An arginine on one of the target's helices marks this site, reaching two aspartates of the starting binder beside a patch of nonpolar and acidic side chains. The target is a DUF2795 domain-containing protein from Propionibacteriales, possibly a single domain of it, and the design is a 93-residue minibinder. Nothing here was measured experimentally; all structures and binding effects are computational predictions.

Target sequence: MSPATADVTVTPTADVVPAEPVTRVEILEILDDAFATGPASRGQLVQAARAQGARREVVSLLEQIPDRHYIHQRQLWVHMPQVPVGL

Starting binder: SEAERQLRLVQRFAAEVRAGRRDLPRALRRVKREGPRLMARLVRESRRPEEMARQERRFERYVGGLDEADVTRDDVLVALANLLVQLRRVLAE

Structure prediction before any mutation:
Amino acid sequence: MSPATADVTVTPTADVVPAEPVTRVEILEILDDAFATGPASRGQLVQAARAQGARREVVSLLEQIPDRHYIHQRQLWVHMPQVPVGL
Amino acid sequence: SEAERQLRLVQRFAAEVRAGRRDLPRALRRVKREGPRLMARLVRESRRPEEMARQERRFERYVGGLDEADVTRDDVLVALANLLVQLRRVLAE
Repeated sequence: MSPATADVTVTPTADVVPAEPVTRVEILEILDDAFATGPASRGQLVQAARAQGARREVVSLLEQIPDRHYIHQRQLWVHMPQVPVGL
Repeated sequence: SEAERQLRLVQRFAAEVRAGRRDLPRALRRVKREGPRLMARLVRESRRPEEMARQERRFERYVGGLDEADVTRDDVLVALANLLVQLRRVLAE
């Protein structure tokens, strides 16, 4: 029985794929409270994400958006075109 | 259960939107009309109705800021994905 021999011919780097990609639904659920009382700045979004225990990848995405006030979460998506919806 | 039926209906609608088979302004109008009705049902059915009511307000805040004049497919899909998350929560209770 040599299934390990067959497996050795396969490059293992595909198995190092990190955790699931960040999705827009994940961000929406993390950040909704940040918008509940009005507009939110980048810093407020970052801190809200950290307070909710958001993954490093989510915090990093938020740190990269322009430092301005946002009034609706859809305004974030233009700065995160690589982030899928999450269906 | 009724929540399972609603989950399948929302999944089918989302698949049609994703495939480009739905007019986006009409899809948004349907989400704005029918989404809050679904969320209100989930509030009544949830074992955590205060938390589900918070999710209802989040959903309404999100869709309320969308405009038919510039709505995108992804905007509609995010709203539908949010409904699916809440349906799955209630089903997992």

On binder helix 3, R58 and R61 form salt bridges with target D32, while Y62 rests against target L28, H72 and Q73. Binder D70, in the following loop, and D75, on helix 4, pair with that arginine, target R74. Helix 4 also covers target R24, V25, V85 and L87. Each variant is compared with the parent, the best design so far. Target residues are labelled as such, and all others are the binder's.

## Variant 1: L84E

L84, on helix 4, only grazes target L87. As modelled, L84E is a non-event for binding, and the parent stays. The glutamate settles against target L87 while A14 and R18 lose that contact, so the changes may cancel.

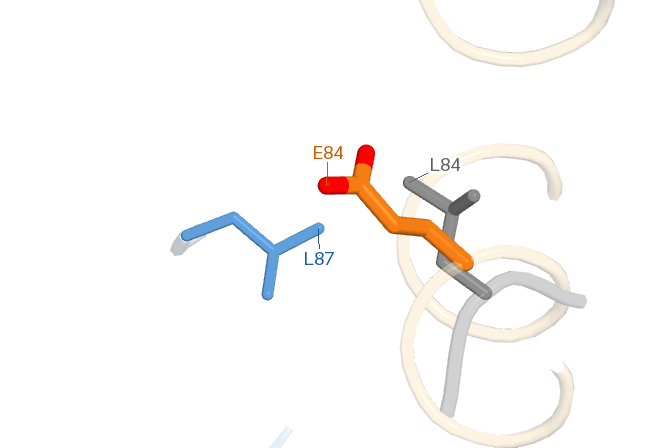
L84E beside target L87, with the old side chain gray, the new one orange and the target blue. Dashes in these pictures mark polar contacts in a single prediction; only those that persist from model to model count as bonds in the text.

## Variant 2: D75N and A81I

On helix 4, D75 pairs with target R74, and A81 contacts target V25 and L87. Under this variant, the predicted interaction is essentially unaffected, and neither mutation is kept. N75 gives up the salt bridge, while I81 extends to target V85 and G86. The added packing may offset the lost charge pair.

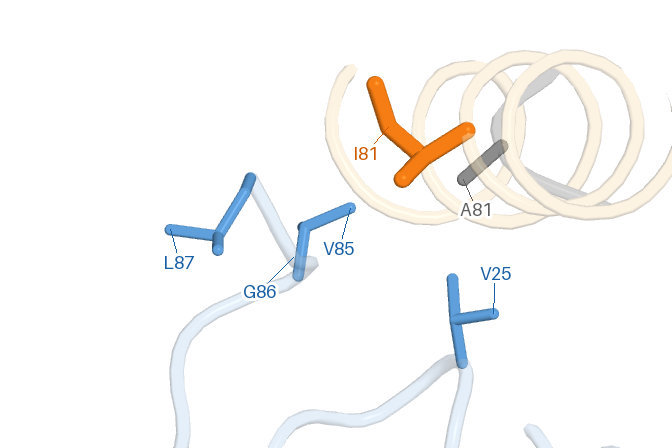
A81I with target V25, V85, G86 and L87.

## Variant 3: D70Q

Loop residue D70 holds target R74 through a salt bridge and a backbone hydrogen bond. With D70Q set against the parent, the predicted advantage goes to the variant, which becomes the new parent. Q70 keeps only the backbone bond, while R54 gains a salt bridge to target D32 and R61 bonds to that residue's backbone. The benefit may lie in these distant changes, since the local contacts do not explain it.

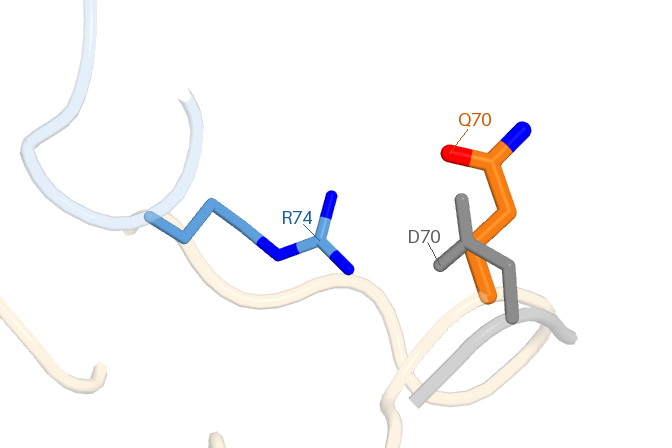
D70Q beside target R74.

## Variant 4: L84E

In the D70Q parent, L84 still sits at the fringe of target L87. Grafting L84E onto it leaves the modelled grip about the same, and the mutation is set aside. E84 moves against target L87 as L77 loses it, apparently an even trade.

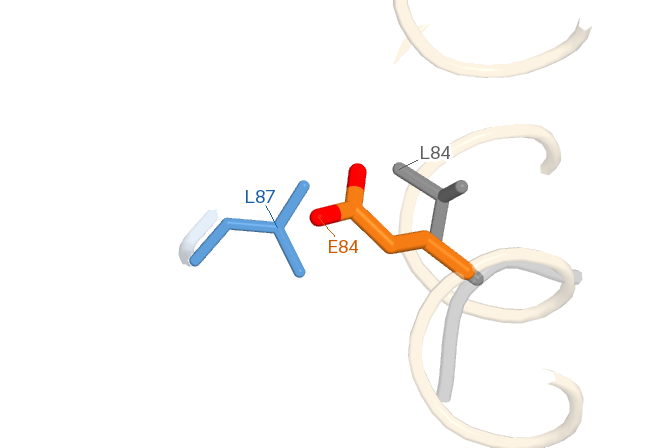
L84E beside target L87.

## Variant 5: R61V and L66T

R61 bonds to the side chain and backbone of target D32 and leans on target A36; loop residue L66 covers target H72 and R74. Checked in silico, R61V with L66T looks like a major downgrade and is dropped. V61 makes only a backbone hydrogen bond to target H72, T66 scarcely reaches target R74, and Q70 loses its bond to that arginine. Shortening both side chains probably loosens helix and loop together, though their shares cannot be separated.

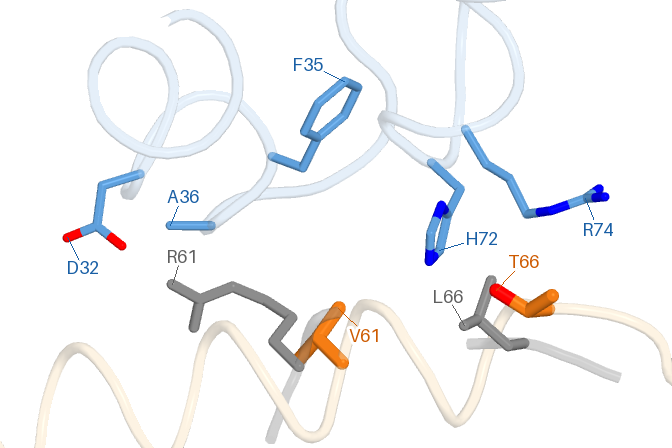
R61V and L66T with target D32, F35, A36, H72 and R74.

## Variant 6: L66H and V78R

L66 lies against target H72 and R74, and V78, on helix 4, against target R24 and V85. Together, L66H and V78R make predicted binding far weaker, so the parent stays. The binder cannot be placed reliably. A long, positive side chain beside target R24 could crowd and repel it, but the histidine may also contribute.

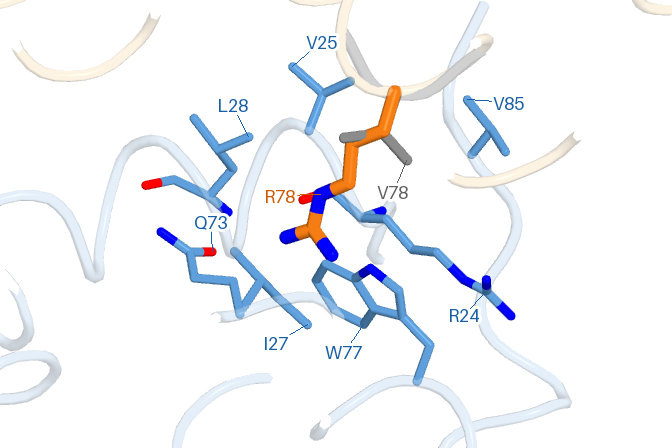
V78R laid onto the parent's pose, with target R24, V25, L28, W77 and V85.

## Variant 7: D75E

D75 touches target R74 and forms a salt bridge with it. By this calculation, D75E is neutral for binding, and it is not retained. The longer acid keeps the contact without the salt bridge, suggesting, as D75N did, that this charge pair is dispensable.

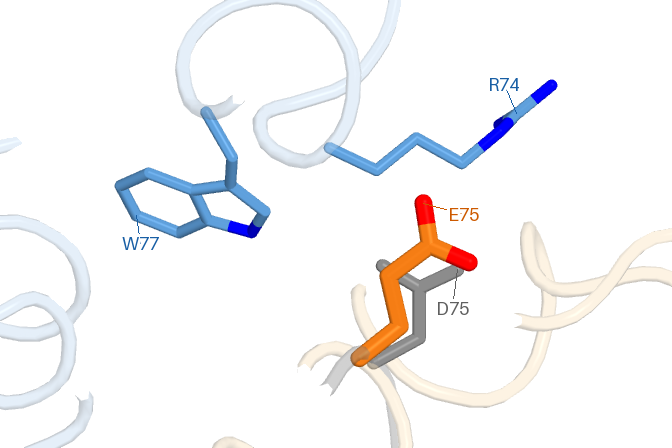
D75E with target R74 and W77.

## Variant 8: R58A and T72P

R58 stretches across target L28, E29 and D32, pairing with the aspartate, while loop residue T72 brushes target R74. Under R58A with T72P, the interaction is predicted to be strongly disfavoured, and both are discarded. The binder shifts, A58 just reaches target A36, and P72 has no stable contact. Lost bonds to target D32 are a plausible cause, although proline could also distort the loop.

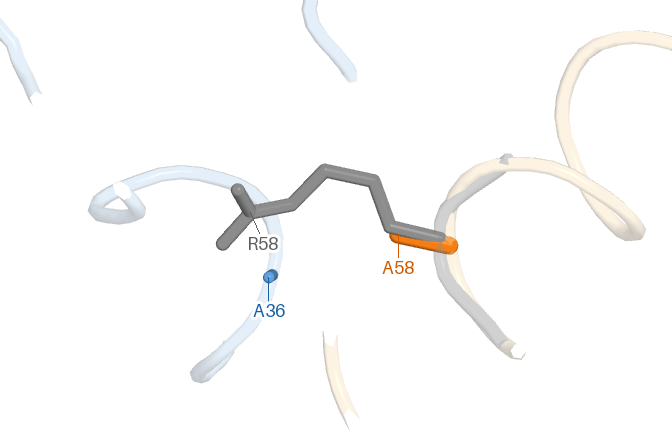
R58A near target A36, with the old binder laid onto the new pose.

## Variant 9: R58E

R58E reverses the charge of the arginine that pairs with target D32 and bonds to the backbone of target E29. Between variant and parent, the predicted advantage goes to the parent, which stays. In a shifted pose, E58 meets target H72, R54 loses its salt bridge to target D32, and E51 approaches the like-charged target D33. An acid probably suits this acidic stretch poorly.

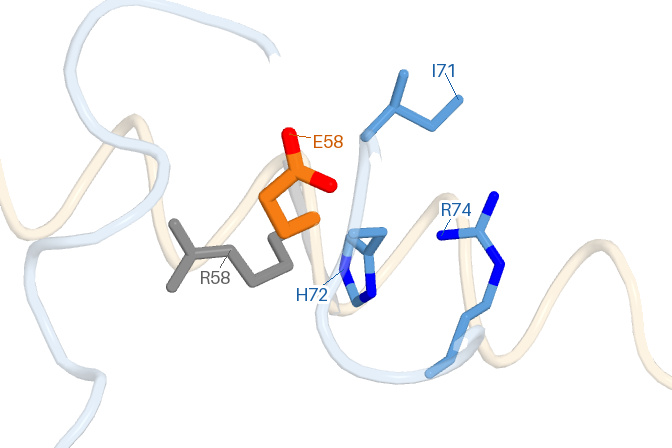
R58E with target I71, H72 and R74, the old binder laid onto the new pose.

## Variant 10: R58N and R61Q

Both of these helix 3 arginines form salt bridges with target D32. Grafting R58N and R61Q onto the parent improves its predicted grip, and both are carried forward. The binder repositions so that N58 hydrogen-bonds to target H72 and Q61 rests against it. Q55 and R18 gain bonds to the backbones of target D32 and L87, respectively. The shorter, neutral amides may permit a better fit, but neither can be credited alone.

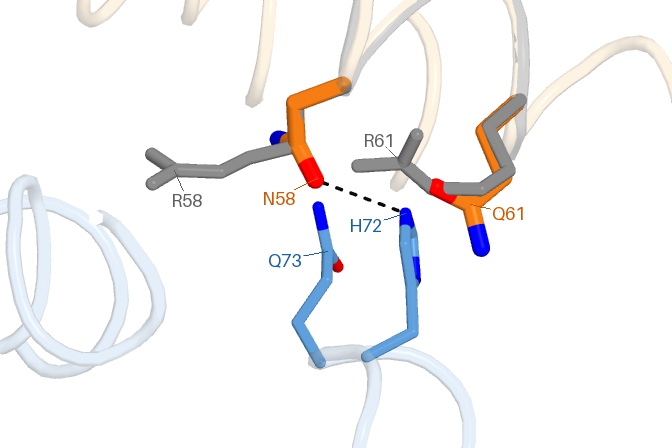
R58N and R61Q with target H72 and Q73, the old binder laid onto the new pose.

## Variant 11: L84E

L84 now lightly contacts target V25 and L87. Checked in silico, L84E looks like an upgrade, and it joins the parent. E84 lies against target L87 and the pose moves again, restoring the salt bridge from R54 to target D32 and bonding Q55 to the backbone of target E29. Because this mutation was neutral twice before, its value probably depends on the altered helix 3.

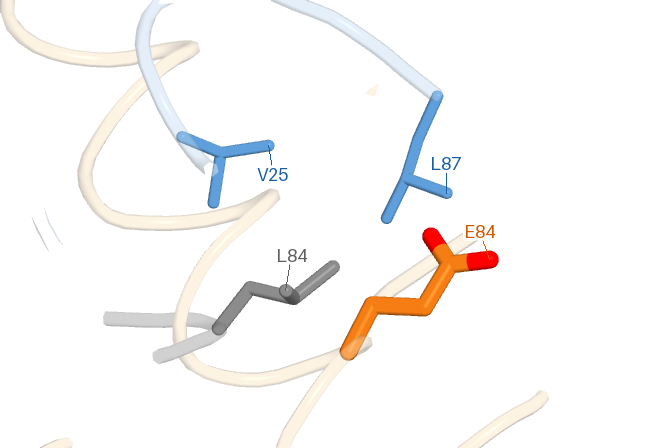
L84E with target V25 and L87.

## Variant 12: A81F

The methyl group of A81 sits against target V25 and L87. A81F makes computed binding far weaker and is rejected. No dependable complex emerges. Isoleucine was tolerated in an earlier pair, so the likely problem is a rigid aromatic ring too large for the space.

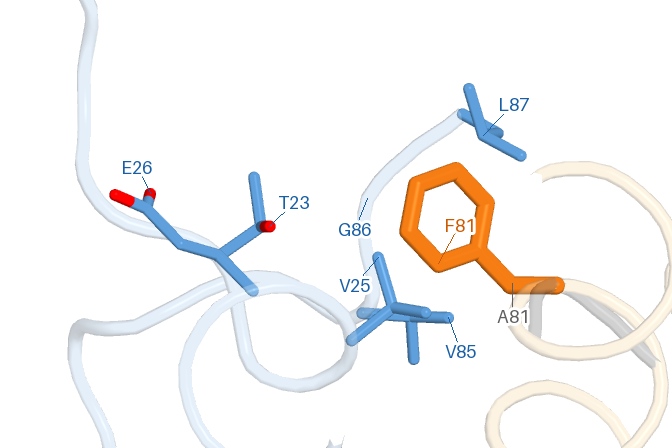
A81F laid onto the parent's pose, with target T23, V25, E26, V85, G86 and L87.

## Variant 13: Q55K and G65S

On helix 3, Q55 hydrogen-bonds to target D32 and the backbone of target E29, while G65 skims target H72. As modelled, Q55K with G65S is a non-event, and the parent stays. K55 forms salt bridges with both acids and S65 meets target H72, but Y62 loses its hold on that histidine. Gains and losses seem to balance.

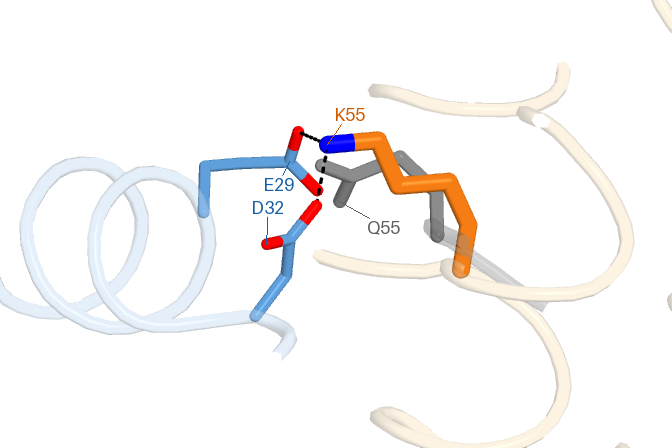
Q55K with target E29 and D32.

## Variant 14: N58S

N58 now touches target D32 and hydrogen-bonds to target Q73 and the backbone of target L28. Under N58S, the interaction is expected to be largely unaffected, so asparagine remains. Serine bonds to the backbone of target D32 instead, suggesting that either small polar residue can find a partner here.

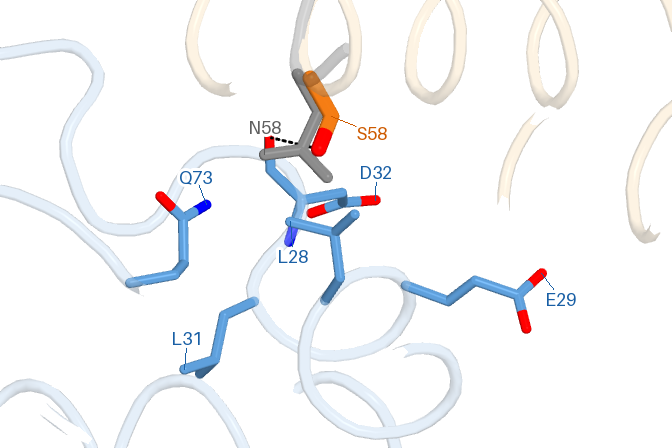
N58S with target L28, E29, L31, D32 and Q73.

## Variant 15: N58R and V71D

N58 links target L28 and Q73, whereas loop residue V71 has no consistent target contact. With N58R and V71D set against the parent, the parent has a large predicted advantage and is retained. R58 pairs with target E29, but Q55 loses its bonds to target E29 and D32. Arginine was accommodated earlier and may now displace its neighbour; the aspartate, just within reach of target R74, could also unsettle the loop.

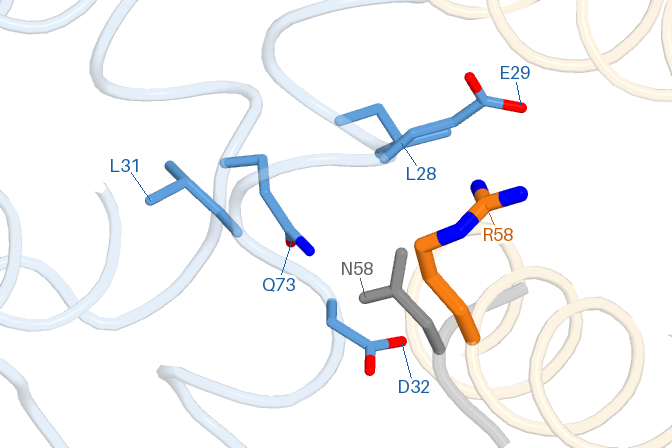
N58R with target L28, E29, L31, D32 and Q73.

## Variant 16: N58W and D75E

N58 sits among target L28, D32 and Q73, and D75 pairs with target R74. Grafting N58W and D75E onto the parent greatly loosens its predicted grip, and neither is kept. The binder's placement becomes uncertain. D75E alone was neutral in an earlier parent, making the bulky tryptophan the likelier cause.

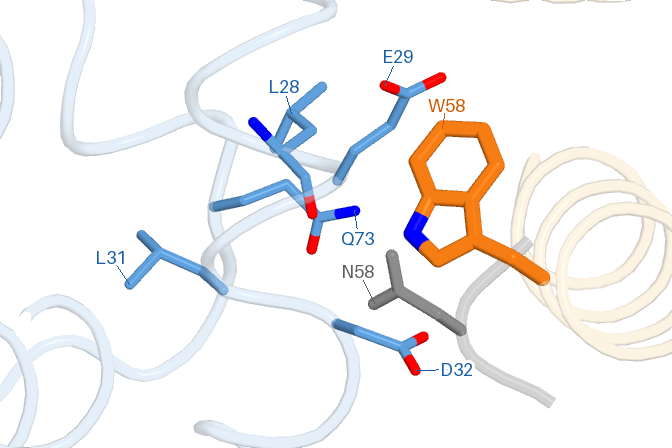
N58W with target L28, E29, L31, D32 and Q73.

## Variant 17: Q55N and Q86W

Q55 bonds to target E29 and D32, while Q86, on helix 4, has only a glancing contact with target E29. Checked in silico, Q55N with Q86W looks like a wash, leaving the parent in place. The shorter N55 loses its hydrogen bonds, and W86 gains one to target E29, perhaps compensating.

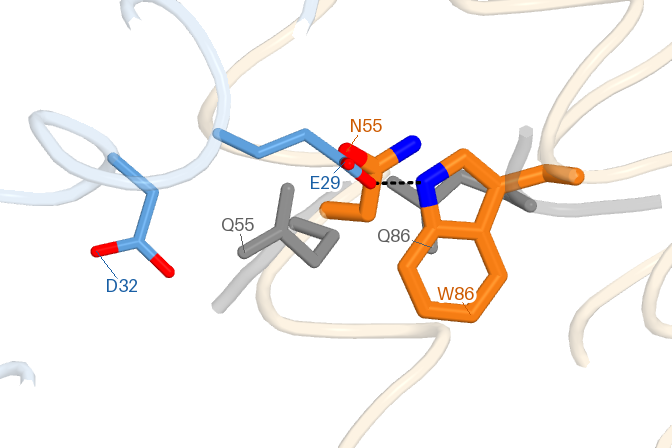
Q55N and Q86W with target E29 and D32.

## Variant 18: Q70T and D75H

Q70 and D75 both engage target R74, by a backbone hydrogen bond and a salt bridge respectively. Q70T with D75H makes predicted binding far weaker, and the pair is dropped. No trustworthy pose is available to explain the loss. A branched loop residue and a histidine ring may together disturb the fit around the arginine.

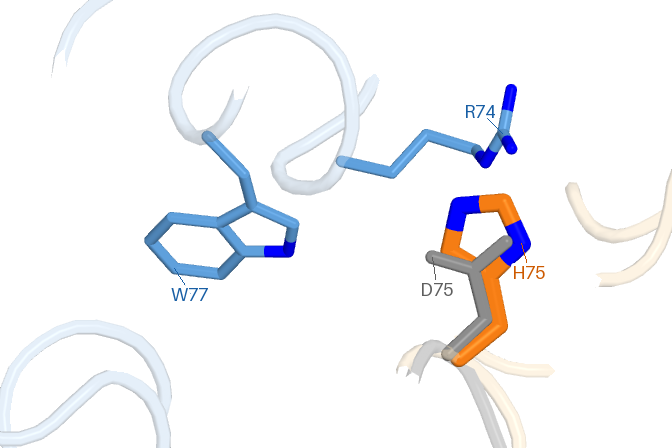
D75H laid onto the parent's pose, with target R74 and W77.

## Variant 19: Q61R and Q70V

Q61 hydrogen-bonds to target Q73, and Q70 makes its backbone bond with target R74. By this calculation, Q61R with Q70V is neither a gain nor a loss, and the parent stands. R61 turns to target F35 and A36, while V70 keeps only slight contact with target R74. The new packing may make up for the lost hydrogen bonds.

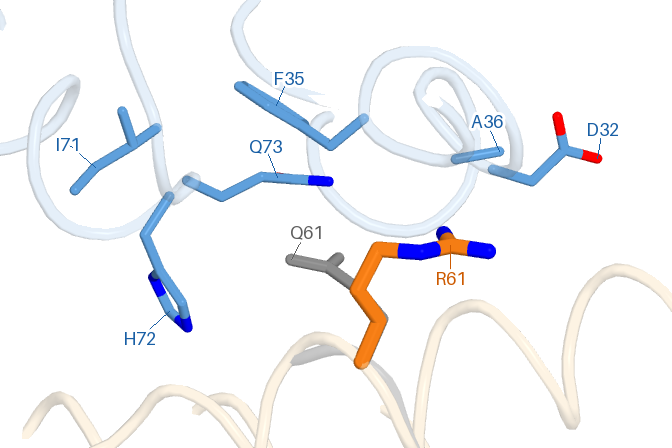
Q61R with target D32, F35, A36, I71, H72 and Q73.

## The resulting design

The best design carries R58N, R61Q, D70Q and L84E. It is predicted to bind far better than the start, and its interface is modelled with confidence.

Final binder: SEAERQLRLVQRFAAEVRAGRRDLPRALRRVKREGPRLMARLVRESRRPEEMARQERNFEQYVGGLDEAQVTRDDVLVALANLEVQLRRVLAE

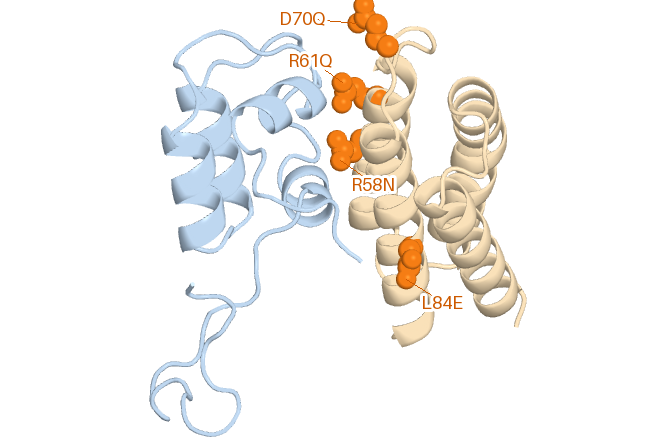
The whole final complex, with the target pale blue, the binder pale orange and side chains that differ from the start as orange spheres.

The predictions favour compact nonpolar side chains on helix 4, where L77, V78, A81 and V85 cover the patch formed by target V25, V85 and L87. R89 pairs with target E29, while Y62 and L66 supply aromatic and aliphatic packing around target H72. Glutamate at 84 helps only once N58 and Q61 are present.

Facing target E29 and D32, the models favour positive or neutral hydrogen-bond donors at 54 and 55. Small polar asparagine or serine suits 58, alongside glutamine at 61. Near target R74, glutamine is preferred to aspartate at 70, and the salt bridge from 75 appears optional, so additional charge pairs do not by themselves improve predicted binding.

The clearest things to avoid are an acid at 58 and an aromatic ring at 81. Paired mutations also argue, less certainly, against tryptophan at 58, arginine at 78, polar replacements for L66, and histidine at 75 combined with threonine at 70.